Designing a minibinder against the ribonuclease VapC

The most distinctive residue at this site is a proline in a loop of the target, offering a rigid, nonpolar ring for a binder to lean on. Around it lie hydrophobic helix faces, a few aspartates and a pair of glycines. The target is ribonuclease VapC from an Alphaproteobacteria bacterium, and the binder is a 73-residue miniprotein. All structures and effects on binding here are computed estimates, and none has been tested experimentally.

Target sequence: MSWVIDASVAVLWFVPSPLSPTALALLDDGAPLMAPDLIVVEVANVLWKRERYAGTDALDIAGAVAVLTGGALRLRLAAGQLPVAIDMARRVGRSVAECLYVALAVDEDATLVTADRRLVDRLRPTLYGRRVRLLDDLATGEGPGGRP

Starting binder: KKEDEKKKWKKYEKGYLKVSKEAFKEFREGKKKVLKKSKDEDDLSASLRASVRVLARKLLRALKWYMKELKNN

This is the structural model for those sequences.
């Protein structure tokens, strides 16, 4: 099973939240993790905003970049997914950046794990619904379609 | 309710981030050593993945400790 992850999941490796243990378990599990290289910029920006907003010692942003580019992820060129992502964004009404992750999952015959419930809900009735999983559901052991 | 849990997490965030900052420093230093010693791309890739798993386990341990502290306080 191959996973694509987005910034909403990867940020949880660097900023603690109730779902951070689940996100870190993906990193420890050894299953292949993939993402468009855009993820590095998105995570860096989130961490920069947190540092600026919180006014406390923040995580070393360069350190986070080193993890993202240093073996945690198989990074793919985002430009390679853009034509599909733009067409998808027009059809489902989500941003090009969000659809970029879904487009990679389709291309790699993989599944996107995201912490964004709204994205999952939007995609569920589309042909892309089988390509998206909510991180919360992995924490409970439930599959997206496997509820009792 | 998620907003309330986020506020609680902010109290422990600073302590966890200090621990994680040290873990990331160790990871970066180890990465430099791996880059110097690696003989080919396969060896480099395997060594970096192993370093990432060590980091993930350190962060999981620290995080579980702070989650217990949050519940107990």
């Amino acid at each position: 099973m191959s996973w694509v992850i987005d910034a909403s999941v990867a940020v949880l490796w660097f900023v603690p939240s109730p779902l951070s243990p689940t996100a870190l378990a993906l990193l420890d599990d050894g299953a292949p993790l993939m993402a468009p290289d855009l993820i590095v910029v998105e995570v860096a920006n989130v961490l920069w905003k947190r540092e600026r907003y919180a006014g406390t010692d923040a995580l070393d942003i360069a350190g986070a970049v080193a993890v993202l580019t240093g073996g945690a992820l198989r990074l793919r060129l985002a430009a390679g997914q853009l034509p599909v992502a733009i067409d998808m964004a027009r059809r489902v009404g989500r941003s090009v950046a969000e659809c970029l992750y879904v487009a990679l999952a389709v291309d790699e015959d993989a599944t996107l794990v995201t912490a964004d419930r709204r994205l999952v809900d939007r995609l569920r009735p589309t042909l892309y619904g089988r390509r998206v999983r909510l991180l919360d559901d992995l924490a409970t052991g439930e599959g997206p379609g496997g509820r009792p | 309710k998620k907003e309330d849990e986020k506020k609680k997490w902010k109290k422990y965030e600073k302590g966890y981030l200090k621990v994680s900052k040290e873990a990331f420093k160790e990871f970066r230093e180890g990465k430099k050593k791996v880059l110097k010693k690696s003989k080919d791309e396969d060896d480099l890739s395997a060594s970096l993945r192993a370093s990432v798993r060590v980091l993930a386990r350190k962060l999981l341990r620290a995080l579980k400790w702070y989650m217990k502290e949050l519940k107990n306080n």

That proline is target P16. The binder begins with its first helix running past target P16, L59 and V67, and its second along target P21, L24, L27 and D28. Each mutant is built on the best design so far, initially the starting binder, and compared with it. Mutations always refer to the binder.

The R28->M mutant is predicted to bind about as well as the starting design. Binder R28, in the first helix, forms a salt bridge with target D60, whereas methionine packs against target A66. The nonpolar contact may make up for the lost charge pair. Arginine stays.

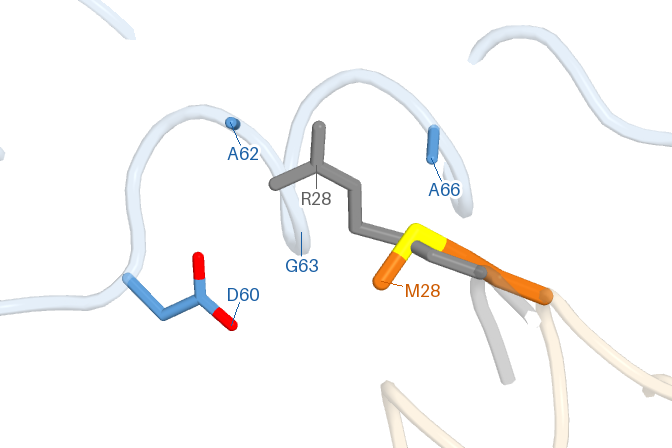
R28->M near target D60, G63 and A66, with the old side chain gray, the new one orange and the target's residues blue. Each close-up shows one of several predicted models, with close polar atoms joined by dashes; a bond that most other predictions lack is treated as absent in the text.

With F27->H + R28->K + L60->I, contact with the target is expected to weaken. The mutant cannot be placed reliably, so only the old contacts are a guide: binder F27 rests on target A66 and V67, R28 pairs with target D60, and L60 covers target P21 and L24. Polar histidine may suit its greasy patch poorly, but the mutations cannot be separated. None is kept.

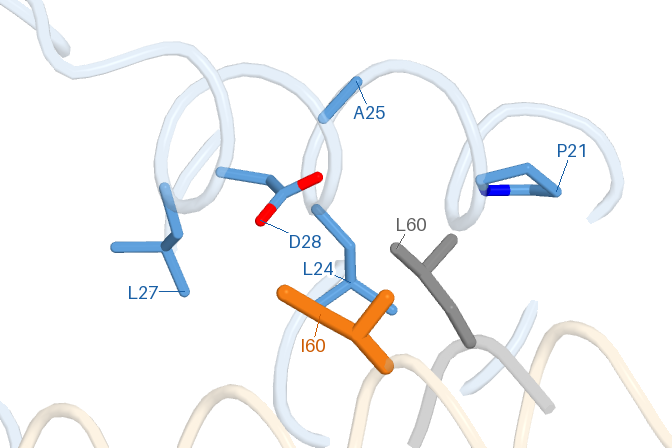
L60->I beside target P21, L24 and D28.

If the binder acquires K2->R, the modelled complex is about as stable as before. Neither side chain holds a steady target contact from this end of the first helix, and the charge is unchanged. Lysine stays.

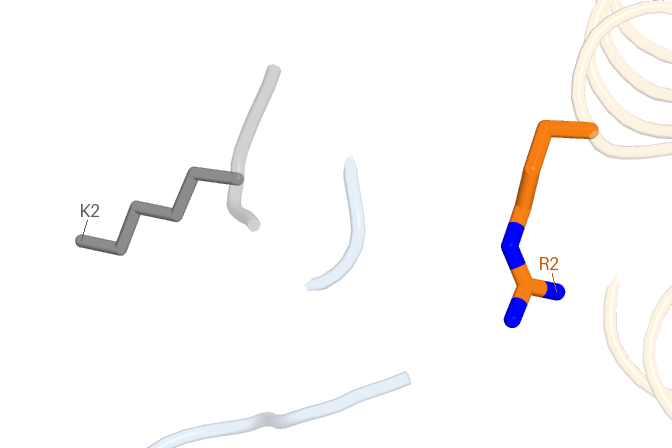
K2->R, with the old binder laid onto the new pose and no target residue close enough to draw.

The L17->R + R57->I + L60->K mutant is predicted to bind less tightly than the best design so far. Its binding mode is uncertain. It puts charges where binder leucines touch target L59, P21 and L24, and removes binder R57's salt bridge to target D28. Any of these could be costly, and the set is dropped.

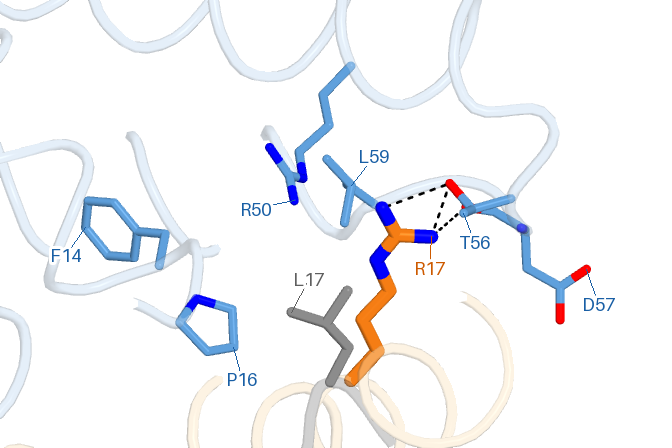
L17->R near target P16, R50, T56 and L59.

Applying E13->F + K31->F is expected to weaken contact with the target. In the first helix, binder E13 lies against target P16 and K31 hydrogen-bonds to the backbone of target A66. Phenylalanine's side chain cannot donate that bond, which may contribute, though no dependable structure emerges to show it. Both are discarded.

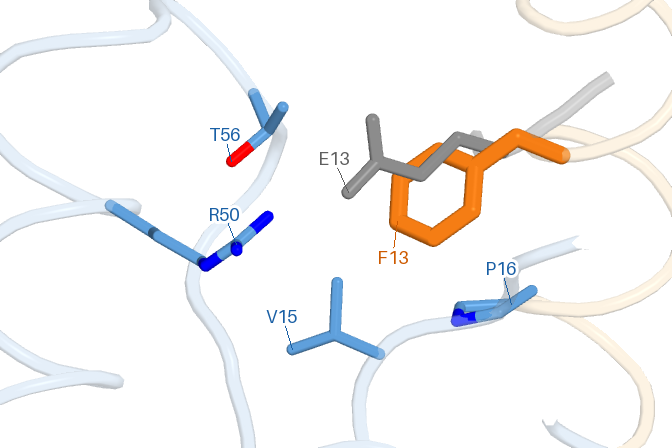
E13->F near target P16, R50 and T56.

Given L48->I, the complex is predicted to be more stable. This second-helix residue shifts its contact from target G70 to G71, which binder V52 stops touching. Elsewhere, binder K14 gains a salt bridge with target D57, Y16 hydrogen-bonds to the backbone of target W13, and K21 meets target D60. Such scattered changes suggest that isoleucine, branched nearer the backbone, lets the whole binder settle differently. This becomes the best design so far.

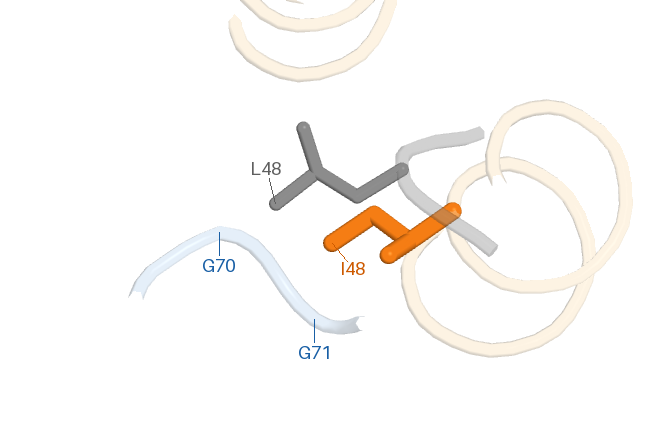
L48->I beside target G70 and G71.

The R53->Q + R57->Q mutant should, by prediction, bind about as well as the best design so far. Both second-helix arginines form salt bridges with target D28. The glutamines hydrogen-bond to it instead, Q53 through its backbone, while binder L60 gains contact with it and binder K14 loses its bridge to target D57. Neutral polar partners seem adequate here, but with no gain the arginines stay.

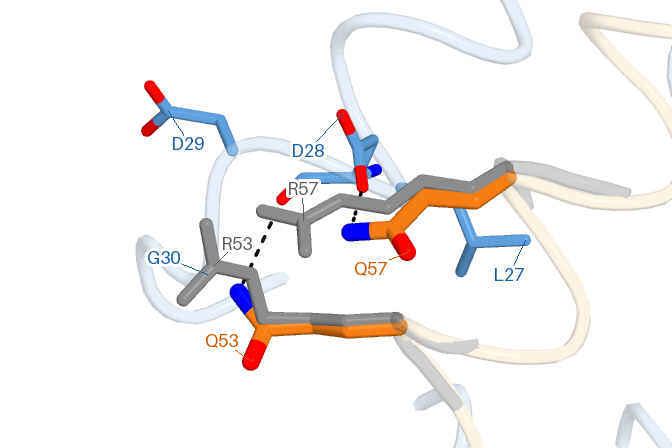
R53->Q + R57->Q near target L27, D28 and G30.

When L60->F is applied, modelled contact with the target weakens sharply. Binder L60 fits against target P21 and L24, and with phenylalanine there the complex has no trustworthy arrangement. A broad, rigid ring is probably too bulky for this spot, so leucine stays.

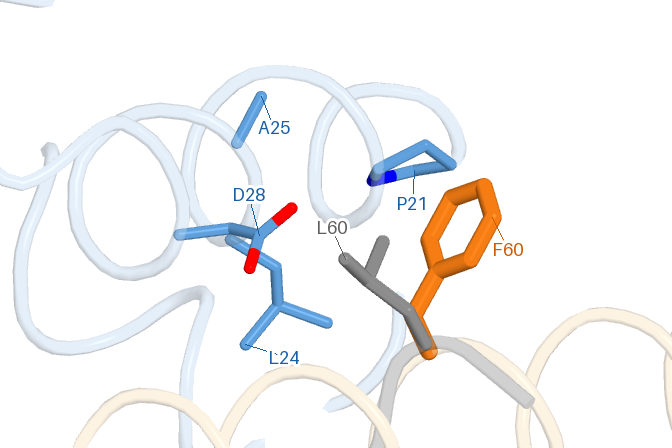
L60->F beside target P21, L24 and A25.

With W9->Y + Y16->F + G30->A, the predicted complex is more stable. The contacts do not explain it. Binder position 9 lets go of target S17 and P18, F16 stays on target P16 but lacks the hydroxyl to bond with target W13, and binder K14 loses its bridge to target D57. Position 30 has no steady contact either way, although alanine generally favors a helix more than glycine does. All three are carried forward, with no individual credit.

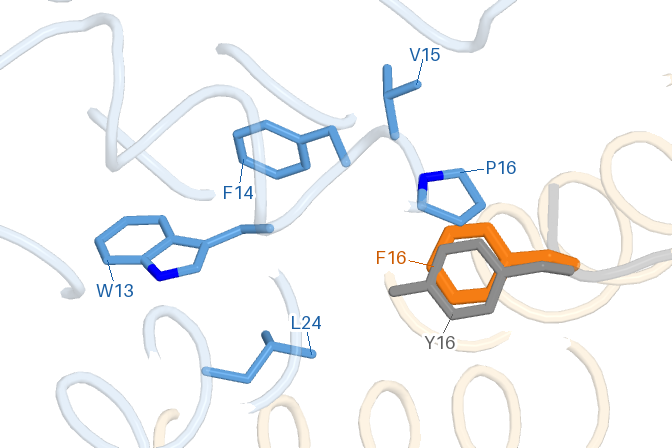
Y16->F near target W13, F14 and P16.

The K10->V + R53->M + Y66->W mutant is expected to bind far less tightly than the best design so far. In that design, binder K10 hydrogen-bonds to the backbone of target G55, R53 lies against target D28, and Y66 touches target P16. Lost polar groups or a larger ring could be responsible, but the mutant's placement is too doubtful to tell. It is set aside.

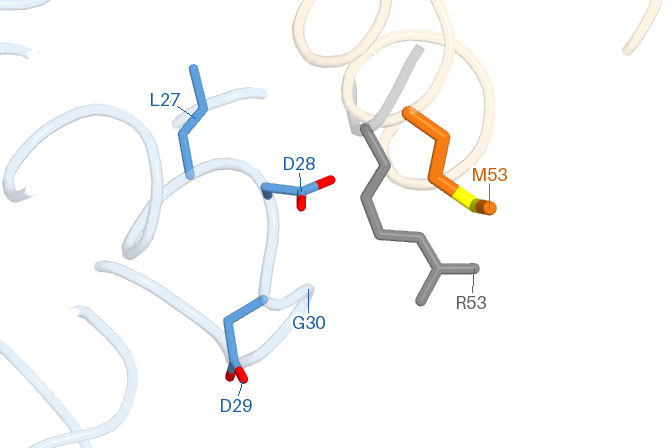
R53->M near target L27 and D28, with the mutant laid onto the earlier design's pose.

Introducing F16->Y + R57->Y + L60->M is predicted to weaken contact greatly. No clear binding mode remains. Binder F16 sits on target P16, R57 pairs with target D28, and L60 covers target P21 and L24. Since earlier designs accommodate Y16, suspicion leans toward the other two mutations, but none is isolated or kept.

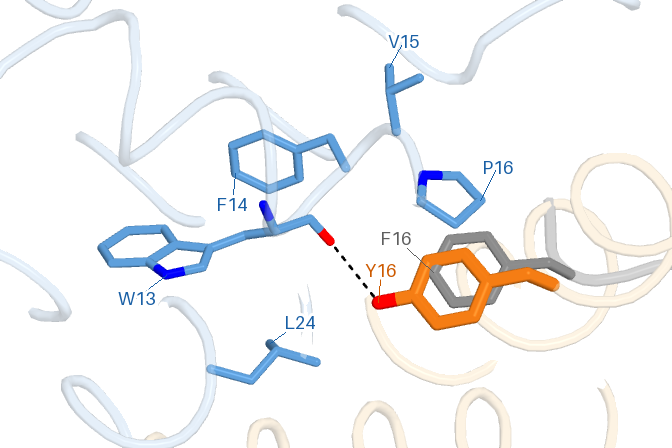
F16->Y near target W13, F14 and P16.

If the binder takes on I48->F, the computed complex is much less stable. Binder I48 sits against target G71, and the mutant finds no convincing fit. Glycine brings the target's backbone close, which may leave room for leucine or isoleucine but not an aromatic ring. Isoleucine stays.

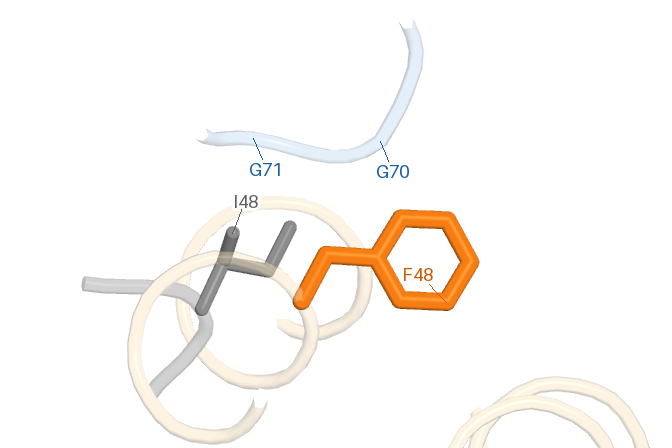
I48->F beside target G70 and G71.

The F16->L + R28->Y + A56->K mutant is predicted to bind far more weakly than the best design so far. Beforehand, binder F16 touches target P16, R28 touches target A66, and A56 nestles against target L27 and D28. A long lysine in alanine's place could crowd the interface, though that is a guess given several mutations and an unresolved pose. All are dropped.

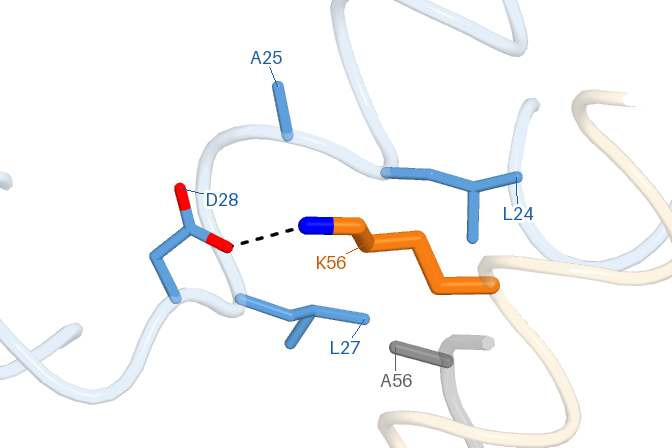
A56->K near target L24, L27 and D28.

Under K10->N + F27->G + R53->Q, contact with the target is expected to weaken markedly. The model cannot settle on a complex. Binder K10 normally bonds to the backbone of target G55, F27 covers target V67 and G70, and R53 meets target D28. Glutamine at 53 is tolerated in an earlier pair, so losing the ring to a helix-loosening glycine is a likelier, though unproven, cause. Nothing is retained.

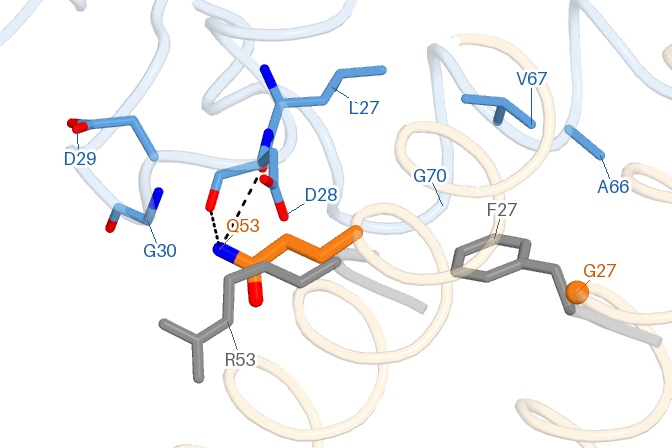
R53->Q and F27->G, with target D28, V67 and G70 among the residues drawn.

Once the binder has K31->R + L60->K, the complex is predicted to be more stable. Binder R31 keeps lysine's packing and backbone hydrogen bond at target G70. Binder K60 gives up target P21 but lies along target L24 and forms a salt bridge with D28, and binder E13 gains a hydrogen bond to target T56. Lysine's greasy stem and charged tip plausibly suit a leucine next to an aspartate. It also appears in an earlier, weaker triple mutant, so its company seems to matter. Both mutations are carried forward.

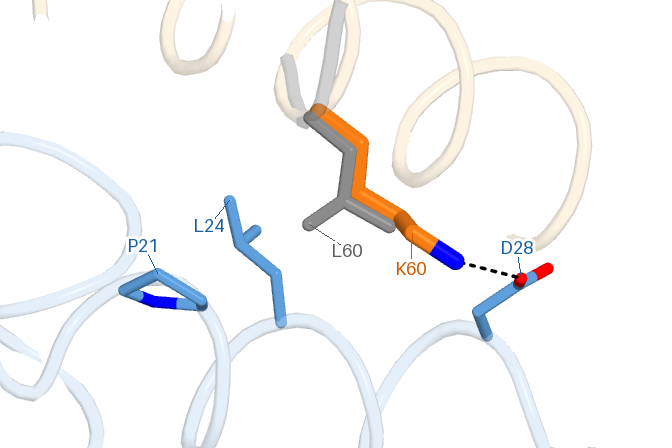
L60->K beside target P21, L24 and D28.

The F27->Y mutant is expected to bind less tightly than the best design so far. The ring, in the binder's first helix, still touches target V67, but packing on target G70 gives way to a hydrogen bond with its backbone. That bond may not repay the cost of stripping water from the hydroxyl. Phenylalanine stays.

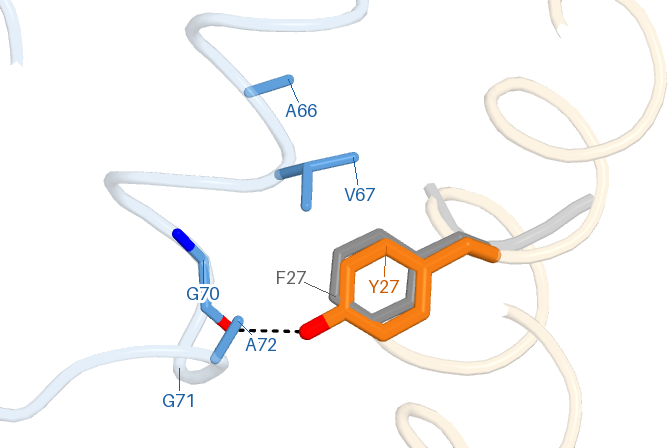
F27->Y near target V67, G70 and G71.

When E41->P is applied, predicted contact with the target is essentially unchanged. Neither residue engages the target steadily. Proline often disrupts helices, but this position is early in the binder's second helix, where it is more easily accommodated. Glutamate is retained.

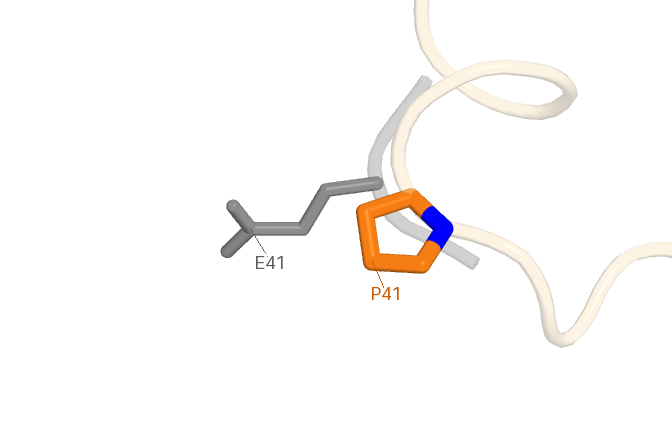
E41->P, with no target residue close enough to draw.

Assuming the binder acquires Y66->V, the modelled complex is less stable. Binder Y66 reaches from the second helix to target P16, while valine makes no lasting contact, probably because it is too short. The bond from binder E13 to target T56 also disappears. Tyrosine stays.

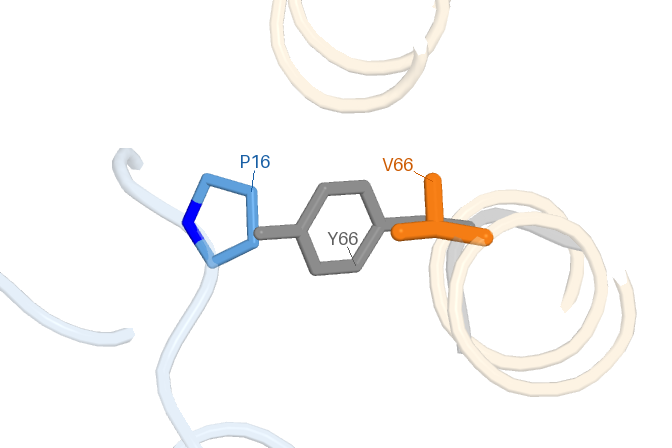
Y66->V beside target P16.

The L17->Y mutant is predicted to bind more tightly than the best design so far. Leucine at this first-helix position touches only target L59, while tyrosine also reaches target P16, T56 and A58. Binder F24 gains target A64 and R28 regains its salt bridge with target D60, although binder E13 loses its bond to target T56. The ring appears to fill the space between two target loops. It is kept.

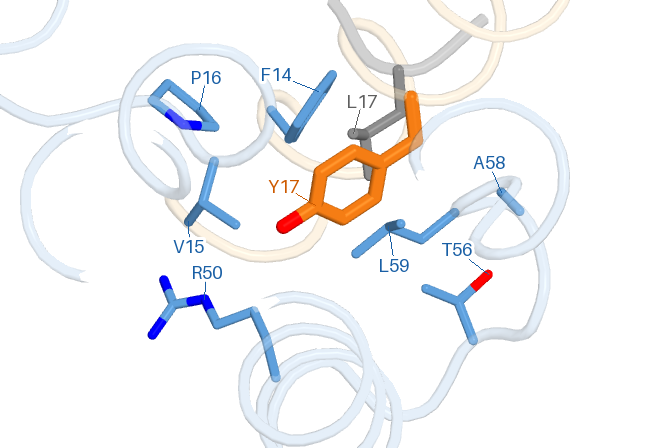
L17->Y among target P16, T56, A58 and L59.

That mutant is the overall best, combining W9->Y + Y16->F + L17->Y + G30->A + K31->R + L48->I + L60->K. Its interface is modelled with confidence, and it is predicted to bind far better than the starting design.

Final binder: KKEDEKKKYKKYEKGFYKVSKEAFKEFREARKKVLKKSKDEDDLSASIRASVRVLARKLKRALKWYMKELKNN

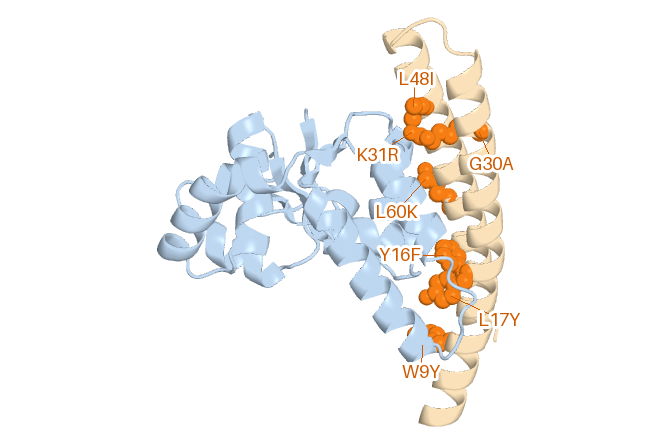
The final complex, with the target pale blue, the binder pale orange and the side chains that differ from the start as orange spheres.

The predictions favor aromatic rings around target P16, supplied by binder F16, Y17 and Y66, with single mutants supporting the last two. Over target V67 and G70, they prefer phenylalanine to tyrosine at binder 27, and at target G71 a compact isoleucine at binder 48. Binder F24, V52, L55, L59, L63 and M67 provide further hydrophobic packing, though they are never varied.

Target D28 suits long polar side chains: binder R57 and K60 form salt bridges with it, and glutamines at 53 and 57 look tolerable. Binder R31 supplies a hydrogen bond to the target's backbone at G70. The clearest things to avoid are phenylalanine at binder 48 or 60, a hydroxyl on the ring at 27, and shortening 66 to valine. Enlarging binder A56 or removing the ring at 27 also looks risky, but that evidence comes only from combined mutations.